The target is a bacterial phosphoglycolate phosphatase, or possibly one domain of it. The site is a largely helical surface bordered by loops, and the starting design is a helical minibinder of 82 residues.

Target: MGAIFFDLDGTLADTSEDIFLSLNKTLRKFHIKEIDFDVVLSYVGDGVRPLIQKTLRQLGAEEKEEEILKDFISEYRKNISRKTYIYKGNIELIFKLRRKNHKVILTTNKSHKLTVSLLSSLHIVQIFDGIVGGDSFDVKKPEAQLLEKIEQNLKISRPTLVIGDGINDLIFAEKTNSVFLFAKWGFLPQKVKKFIEENKISIEVIEAENPEDAVKKLESIGWL

Starting design: NREIRDILRMIRYYALNGGDPELKEKIKKIIDESNLDKEDKKLLKEFLNKGKKNKEKIKKLSDIIEYAVDSKEELAEILKKI

In silico complex, binder last:
Amino acid sequence: MGAIFFDLDGTLADTSEDIFLSLNKTLRKFHIKEIDFDVVLSYVGDGVRPLIQKTLRQLGAEEKEEEILKDFISEYRKNISRKTYIYKGNIELIFKLRRKNHKVILTTNKSHKLTVSLLSSLHIVQIFDGIVGGDSFDVKKPEAQLLEKIEQNLKISRPTLVIGDGINDLIFAEKTNSVFLFAKWGFLPQKVKKFIEENKISIEVIEAENPEDAVKKLESIGWL
Amino acid sequence: NREIRDILRMIRYYALNGGDPELKEKIKKIIDESNLDKEDKKLLKEFLNKGKKNKEKIKKLSDIIEYAVDSKEELAEILKKI
């Protein structure tokens, strides 16, 4: 029995199109140049404020940060799951982990309120043993202290596994001495692969092409 | 019973999110491989098969999963009524 920290954006669900459409709708309202999908995708993972900051820095509109942040959150909330879908196989993966008595904690830098809205619209909030958003505590991924906060508030135990598509997930896994399952089906997997090539990684990293492959990999190492 | 609750959660997801036939078959296999008794397996499979047509009843299943079910006997009785 162990604990799994399961990422949301680019891991559980493909949220990229709804984020992209909402961001560009907000930019149009403020008469700001739209931003390309691939660029938006490269900014997802650290929460909404960093997404907006990086976008406005690229577009030379940094003075509008608070107005655009507020409008983007409003626009995205209205369309929380219009294009968003759960990657095929993830429901089965989560069930199998829970059947082995692992705790499955959704762990995201997306705000808790936006996260719950998304999970509710997809009818899956109940499948997680816990939901940790970027503002659930005074720390967030990749800070190791997040694990301490989760342990104080939920009954979890070692070993720990991080399932994610981002560098923040890899760093969080390394800082907490967790196994990292790299979700290659997520956003821009080449960024994580390049980071691994350029850095010495001290933990076990398992790569999976899709959730069905993740099940097979986890069976082979005794998590399933 | 955690396994019954998790199966009901999967049926709810399947029924409310487009009824993916591949997921349906995987849920059937999970029910068959479970340690549940024959009557519970039958009831769960009946729910799975009718899920898309019974969206209002499936939405109410959340209350059964989270609030009302403290015993195996109570679960079986509620599932029979639905």

On the target, I86, I91, F95, I124 and I127 offer hydrophobic surface, alongside charged and polar residues such as K88, E92, R98, R99, H123 and Q126. Every target residue discussed is numbered 85 or higher, and all lower numbers belong to the binder. The structures and the effects on binding are all computed, not measured. Each step applies a pair of substitutions to the current lead, which is initially the starting design.

## Step 1: M10→F and L16→I

Given M10→F and L16→I, the variant is expected to fall far short of the starting design in binding the target. In that design, M10 lies against target I91 and F95, and L16 against H123. The variant has no reliable modelled pose, so its contacts cannot be read. Either the rigid ring or the β-branched isoleucine could disturb the fit of helix 1. Neither is kept.

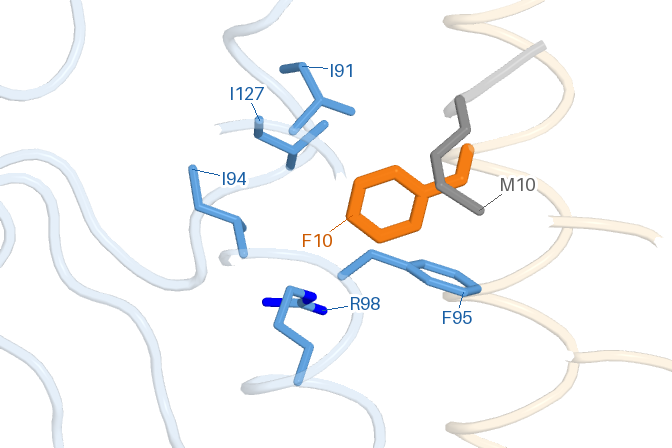
M10→F near target I91, F95 and I127, with the old side chain gray, the new one orange and target residues blue. Each close-up shows one of several predicted models, with close polar atoms joined by dashes; the text goes by what most predictions agree on, which may be fewer bonds.

## Step 2: R2→L and Y13→V

The R2→L, Y13→V variant is predicted to bind much less tightly than the current lead. R2 forms a salt bridge with target D129, while Y13 covers I86, I91 and I124. Leucine cannot form that bridge, and valine is probably too short to span the three isoleucines. No dependable complex is predicted, and the lead stands.

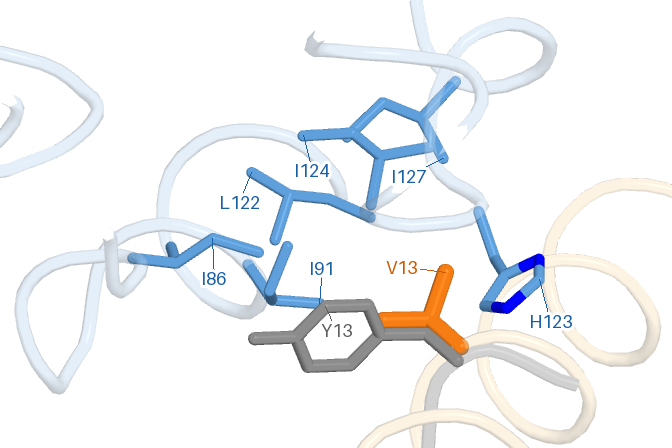
Y13→V beside target I86, I91 and I124.

## Step 3: L16→F and G19→Q

With L16→F and G19→Q, modelled binding is much tighter than in the current lead. F16 keeps the contact with target H123, and binder R12 now rests against that histidine and hydrogen-bonds to it. The R2 bridge to D129 is lost. Loop position 19 has no consistent target contact before or after. Closer enclosure of H123 may account for the gain, although an indirect effect of replacing the flexible glycine is also possible. Both substitutions are carried forward.

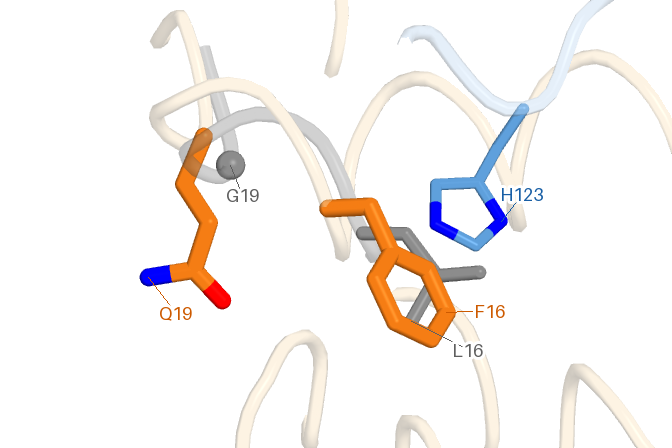
L16→F and G19→Q, shown with target H123.

## Step 4: R9→K and N17→L

With R9→K and N17→L, the binder is expected to bind far less avidly. R9 touches target Q126 and I127 and hydrogen-bonds to the Q126 backbone, while N17 bonds to the L122 backbone. Lysine keeps the positive charge near R98 with fewer hydrogen-bond donors, and leucine has no polar group. The variant cannot be placed with confidence, so the cause is unresolved and the pair is dropped.

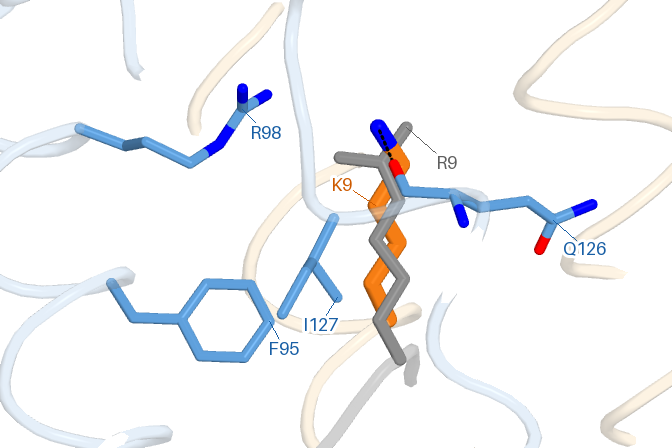
R9→K near target R98, Q126 and I127.

## Step 5: D6→T and N17→F

The pair D6→T and N17→F is predicted to underperform the current lead by a wide margin. D6 sits against target F95 and forms a salt bridge with R98. Threonine removes that charge, and phenylalanine removes the group that bonds to the L122 backbone. Either loss could explain why no reliable pose emerges. The lead is unchanged.

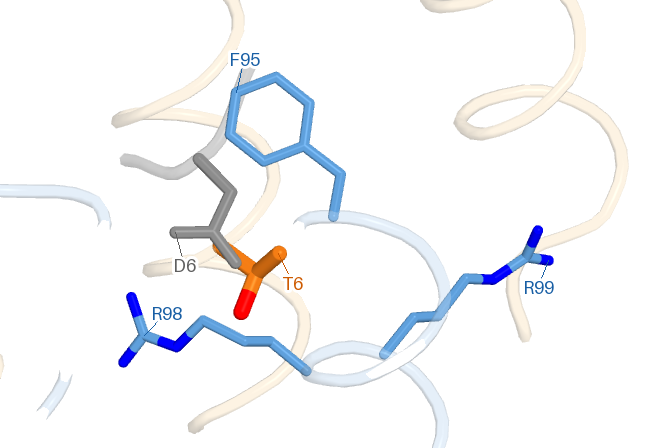
D6→T beside target F95, R98 and R99.

## Step 6: R9→Y and I30→Y

For R9→Y and I30→Y, the prediction is a gain of affinity. Y9 gives up the hydrogen bond to target Q126, but removes a positive charge near R98 and touches F95 as well as Q126 and I127. On helix 2, I30 touches only F95, whereas Y30 also lies along R99 and makes hydrogen bonds involving the backbone with both residues. Binder E33 gains a salt bridge to R99.

Tyrosine plausibly suits this mixed surface because it offers both a flat ring and a polar tip. The two substitutions enter the lead together.

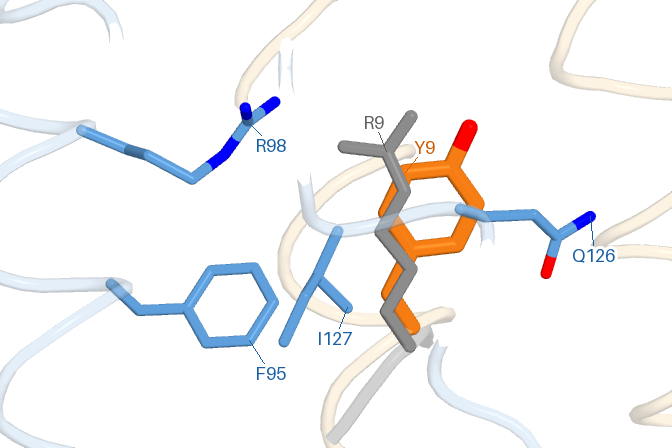
R9→Y among target F95, R98, Q126 and I127.

## Step 7: R12→L and Y13→K

Given R12→L and Y13→K, binding is expected to be far weaker than in the current lead. Leucine cannot reproduce the hydrogen bonds from R12 to target H123 and Q126. Lysine puts a charge where the Y13 ring meets three isoleucines, which is probably costly. The prediction yields no trustworthy arrangement of the two chains, and neither change is retained.

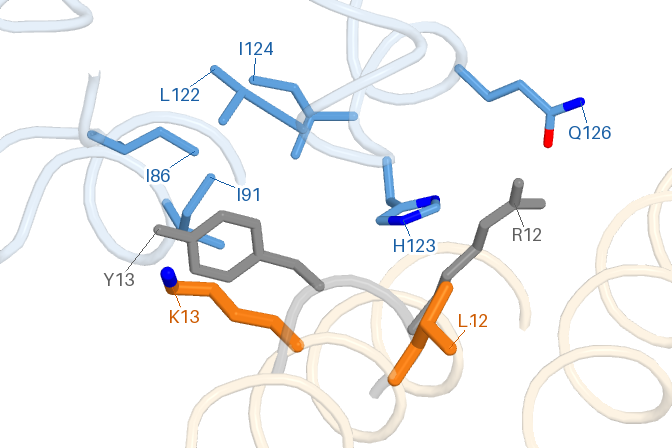
Y13→K and R12→L near target I86, I91, H123, I124 and Q126.

## Step 8: F16→K and Y30→I

The F16→K, Y30→I variant is predicted to bind much less tightly than the current lead. K16 still reaches target H123, but I30 retains only the F95 contact, losing the hydrogen bonds and the contact with R99. Y9 also leaves F95, while binder I7 moves against it, and R2 exchanges bonds to R98 and N101 for a bridge to D129. The result is consistent with a useful role for Y30, though the lysine may contribute to the loss. The lead stands.

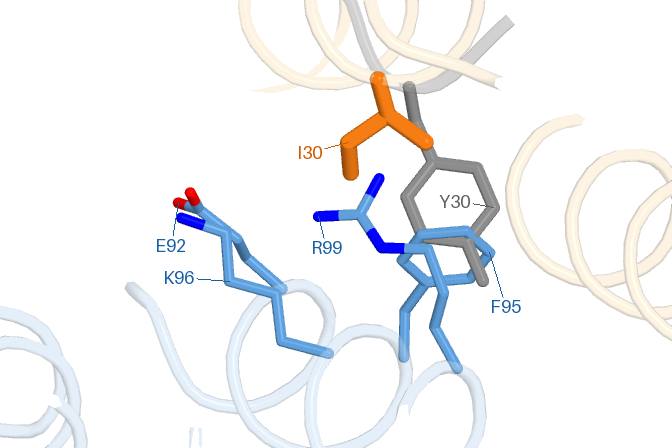
Y30→I beside target F95, K96 and R99.

## Step 9: F16→M and E33→I

With F16→M and E33→I, computed binding is far looser. M16 stays against target H123, but R12 loses its hydrogen bond to that residue. I33 touches R99 and makes a backbone hydrogen bond with it, yet cannot pair with its charge as glutamate does. R2 again shifts toward D129. The missing salt bridge is a plausible cause, although it is not tested alone. The variant is discarded.

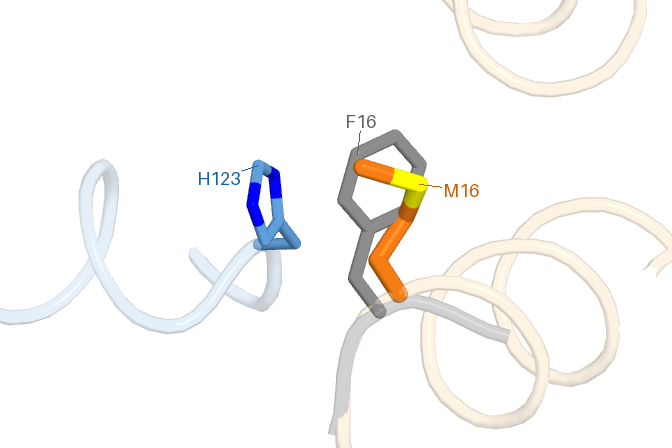
F16→M next to target H123.

## Step 10: R5→K and N17→E

With R5→K and N17→E, the binder is predicted to bind less avidly. R5 lies close to the like-charged target R98, and K5 makes no lasting contact. E17 touches L122 but loses the hydrogen bond to its backbone, perhaps because a carboxylate cannot donate one as the asparagine amide can. Binder R12 and K59 also lose contact with H123. The lead keeps R5 and N17.

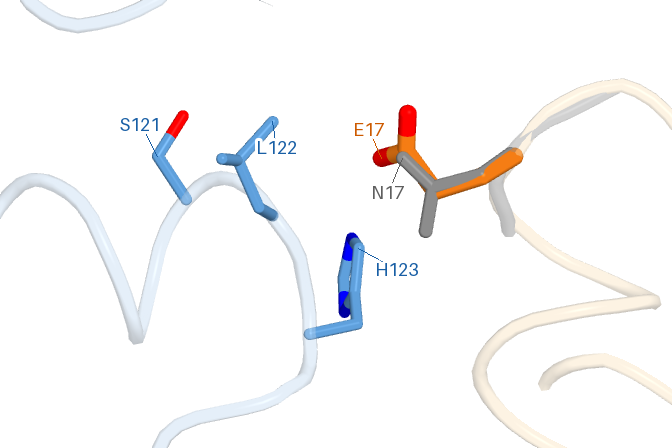
N17→E near target S121, L122 and H123.

## Step 11: D6→F and N17→F

The pair D6→F and N17→F is expected to bind far worse than the current lead. A ring at position 6 might seem suited to target F95, but it forfeits the salt bridge with R98, while F17 again cannot bond to the L122 backbone. No credible pose is obtained. Because step 5 also contains N17→F, these results cannot establish a separate requirement for D6. Both changes are dropped.

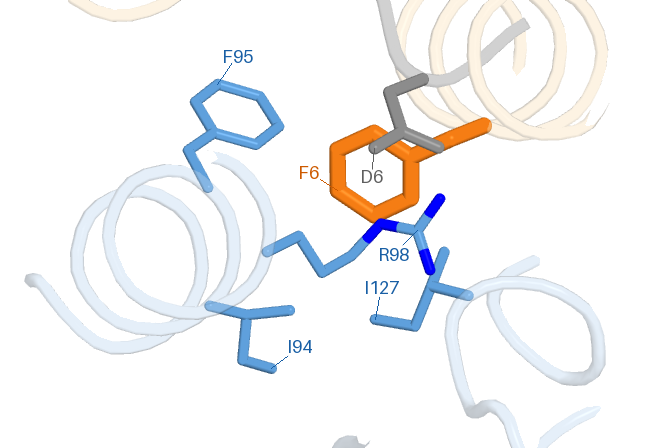
D6→F near target I94, F95, R98 and I127.

## Step 12: Y13→V and E33→P

For Y13→V and E33→P, the prediction is a large loss of affinity. Valine reduces the side chain covering target I86, I91 and I124. Proline removes the salt bridge to R99 and may distort helix 2. The modelled complex is too uncertain to distinguish these effects, and the lead is unchanged.

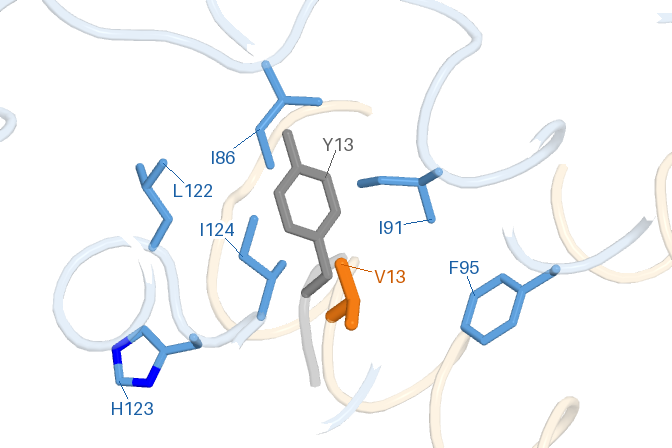
Y13→V facing target I86, I91 and I124.

## Step 13: E3→L and Y9→R

Given E3→L and Y9→R, the variant is expected to fall short of the current lead in binding. L3 trades a salt bridge with target R99 for contact with F95. R9 recovers its bond to the Q126 backbone, but leaves F95 and I127 and returns a positive charge to the vicinity of R98. Y30 loses its backbone hydrogen bonds while gaining contact with K96, and binder L23 leaves I91. Both substitutions make the binder more positive opposite two arginines, which may explain the decline. Neither is kept.

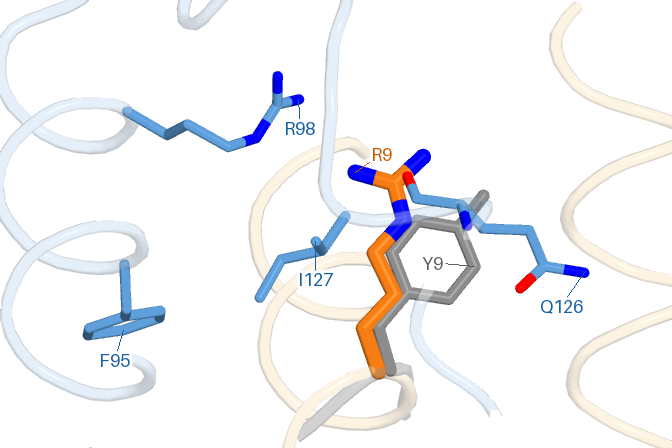
Y9→R near target F95, R98, Q126 and I127.

## Step 14: D20→E and E33→L

The D20→E, E33→L variant is predicted to bind much less tightly than the current lead. In the binder loop, D20 only grazes target K88, and E20 finds no stable partner in this model. L33 loses the R99 salt bridge and gains nothing in its place. Y9 leaves F95, and R2 shifts toward D129. As in steps 9 and 12, a large predicted loss accompanies removal of the acid at position 33. The lead stands.

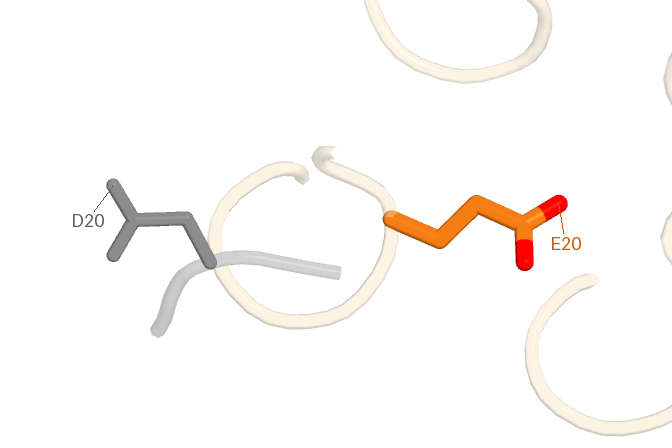
D20→E, with the old binder laid onto the new pose and no target residue close enough to draw.

## Step 15: F16→L and D20→E

With F16→L and D20→E, modelled binding is tighter than in the current lead. L16 maintains contact with target H123. The longer E20 now lies against K88 and hydrogen-bonds to the G89 backbone, despite approaching the like-charged E212. Binder R5 gains a bond to the Q126 backbone, R12 trades its earlier H123 contacts for a bond to that residue's backbone, and Y9 leaves F95.

The added reach of glutamate may help, but step 14 shows that these contacts depend on the rest of the binder. Position 16 evidently does not need a ring in this setting. Both substitutions are carried forward.

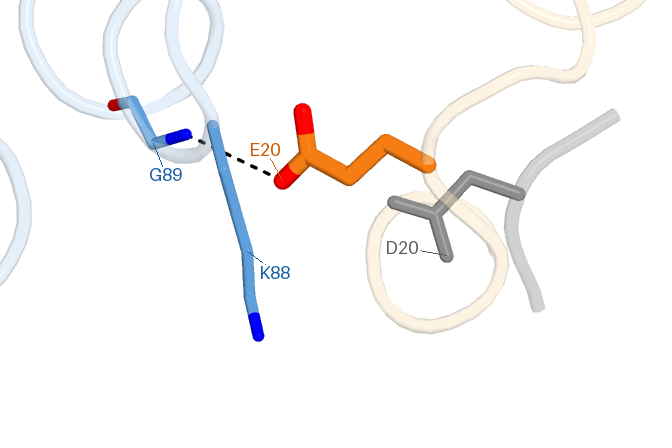
D20→E beside target K88 and G89.

## Step 16: R2→A and R5→G

With R2→A and R5→G, the binder is predicted to bind far less avidly. Both arginines lie near target R98, so removing them might be expected to relieve repulsion. However, A2 only brushes R99, G5 loses the bond to the Q126 backbone, and K59 leaves H123. Those losses, perhaps with glycine loosening helix 1, appear to outweigh any relief. The variant is discarded.

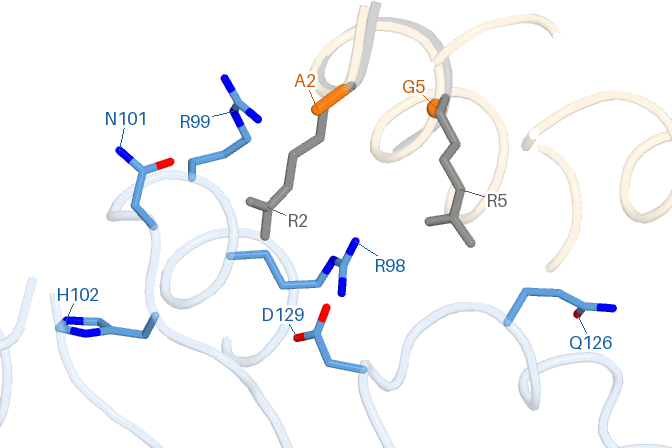
R2→A and R5→G near target R98, R99, Q126 and D129.

## Step 17: Y13→Q and K59→R

The pair Y13→Q and K59→R is predicted to underperform the current lead substantially. Glutamine offers the three target isoleucines a polar amide in place of an aromatic ring. Arginine preserves the charge of K59, which touches H123 from helix 4. There is no reliable pose to inspect, but Y13→Q is the likelier cause, given the other results at that position. The lead is unchanged.

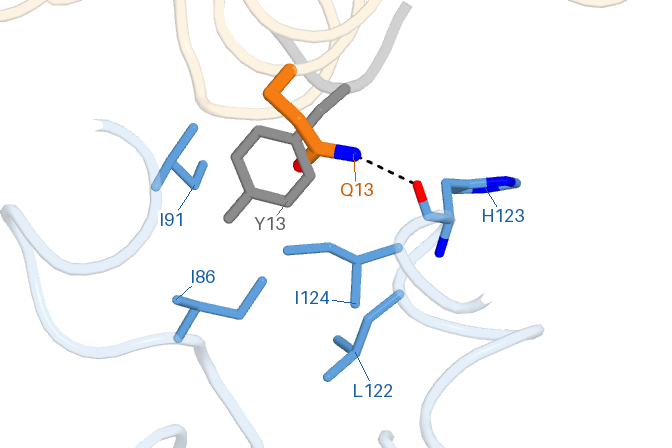
Y13→Q beside target I86, I91 and I124.

## Step 18: M10→F and Q19→N

For M10→F and Q19→N, the prediction is essentially no change in affinity. M10 touches target F95 in the lead, whereas F10 reaches I91 and E92 as well, and Y9 regains F95. Against this, E20 loses its bond to G89, L23 leaves I91, and N19 lacks the faint contact that Q19 makes with Y85. The gains and losses may cancel. Tolerance of F10 points toward L16→I as the problem in step 1, although the background differs. The lead is retained.

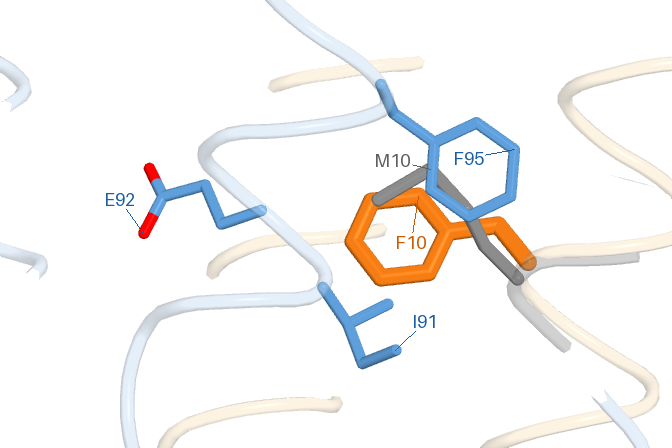
M10→F against target I91, E92 and F95.

## Final design

The best design overall comes from step 15. It carries R9→Y, G19→Q, D20→E and I30→Y, with position 16 restored to leucine. Its interface is modelled with confidence, and it is predicted to bind far better than the starting design.

Final sequence: NREIRDILYMIRYYALNGQEPELKEKIKKYIDESNLDKEDKKLLKEFLNKGKKNKEKIKKLSDIIEYAVDSKEELAEILKKI

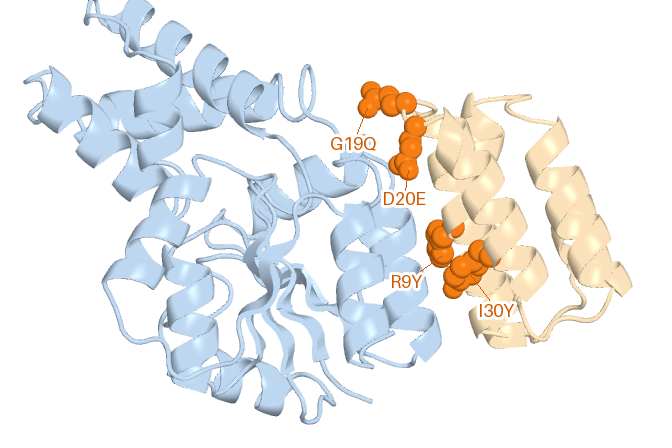
The final complex, with the target pale blue, the binder pale orange and side chains that differ from the start as orange spheres.

## What the target wants from a binder

Since substitutions are always paired, these preferences are inferences. The predictions favor a hydrophobic centre, with Y13 over target I86, I91 and I124, and methionine or phenylalanine at position 10 against F95. They also favor tyrosines at positions 9 and 30, near Q126 and along F95 and R99, and leucine or phenylalanine at position 16 against H123.

Around this centre, the predictions favor acids facing the target's basic residues: E3 and E33 at R99, D6 at R98, and E20 at K88. Hydrogen-bond donors at R5, R12 and N17 engage the target backbone at Q126, H123 and L122.

The predictions disfavor small or polar replacements for Y13, nonpolar replacements for E33, loss of the N17 amide, and removal of the R2 and R5 side chains together. Trading a salt bridge or backbone hydrogen bond for hydrophobic contact is generally unfavorable here, with the exception of position 9, where the change also removes a like charge near R98.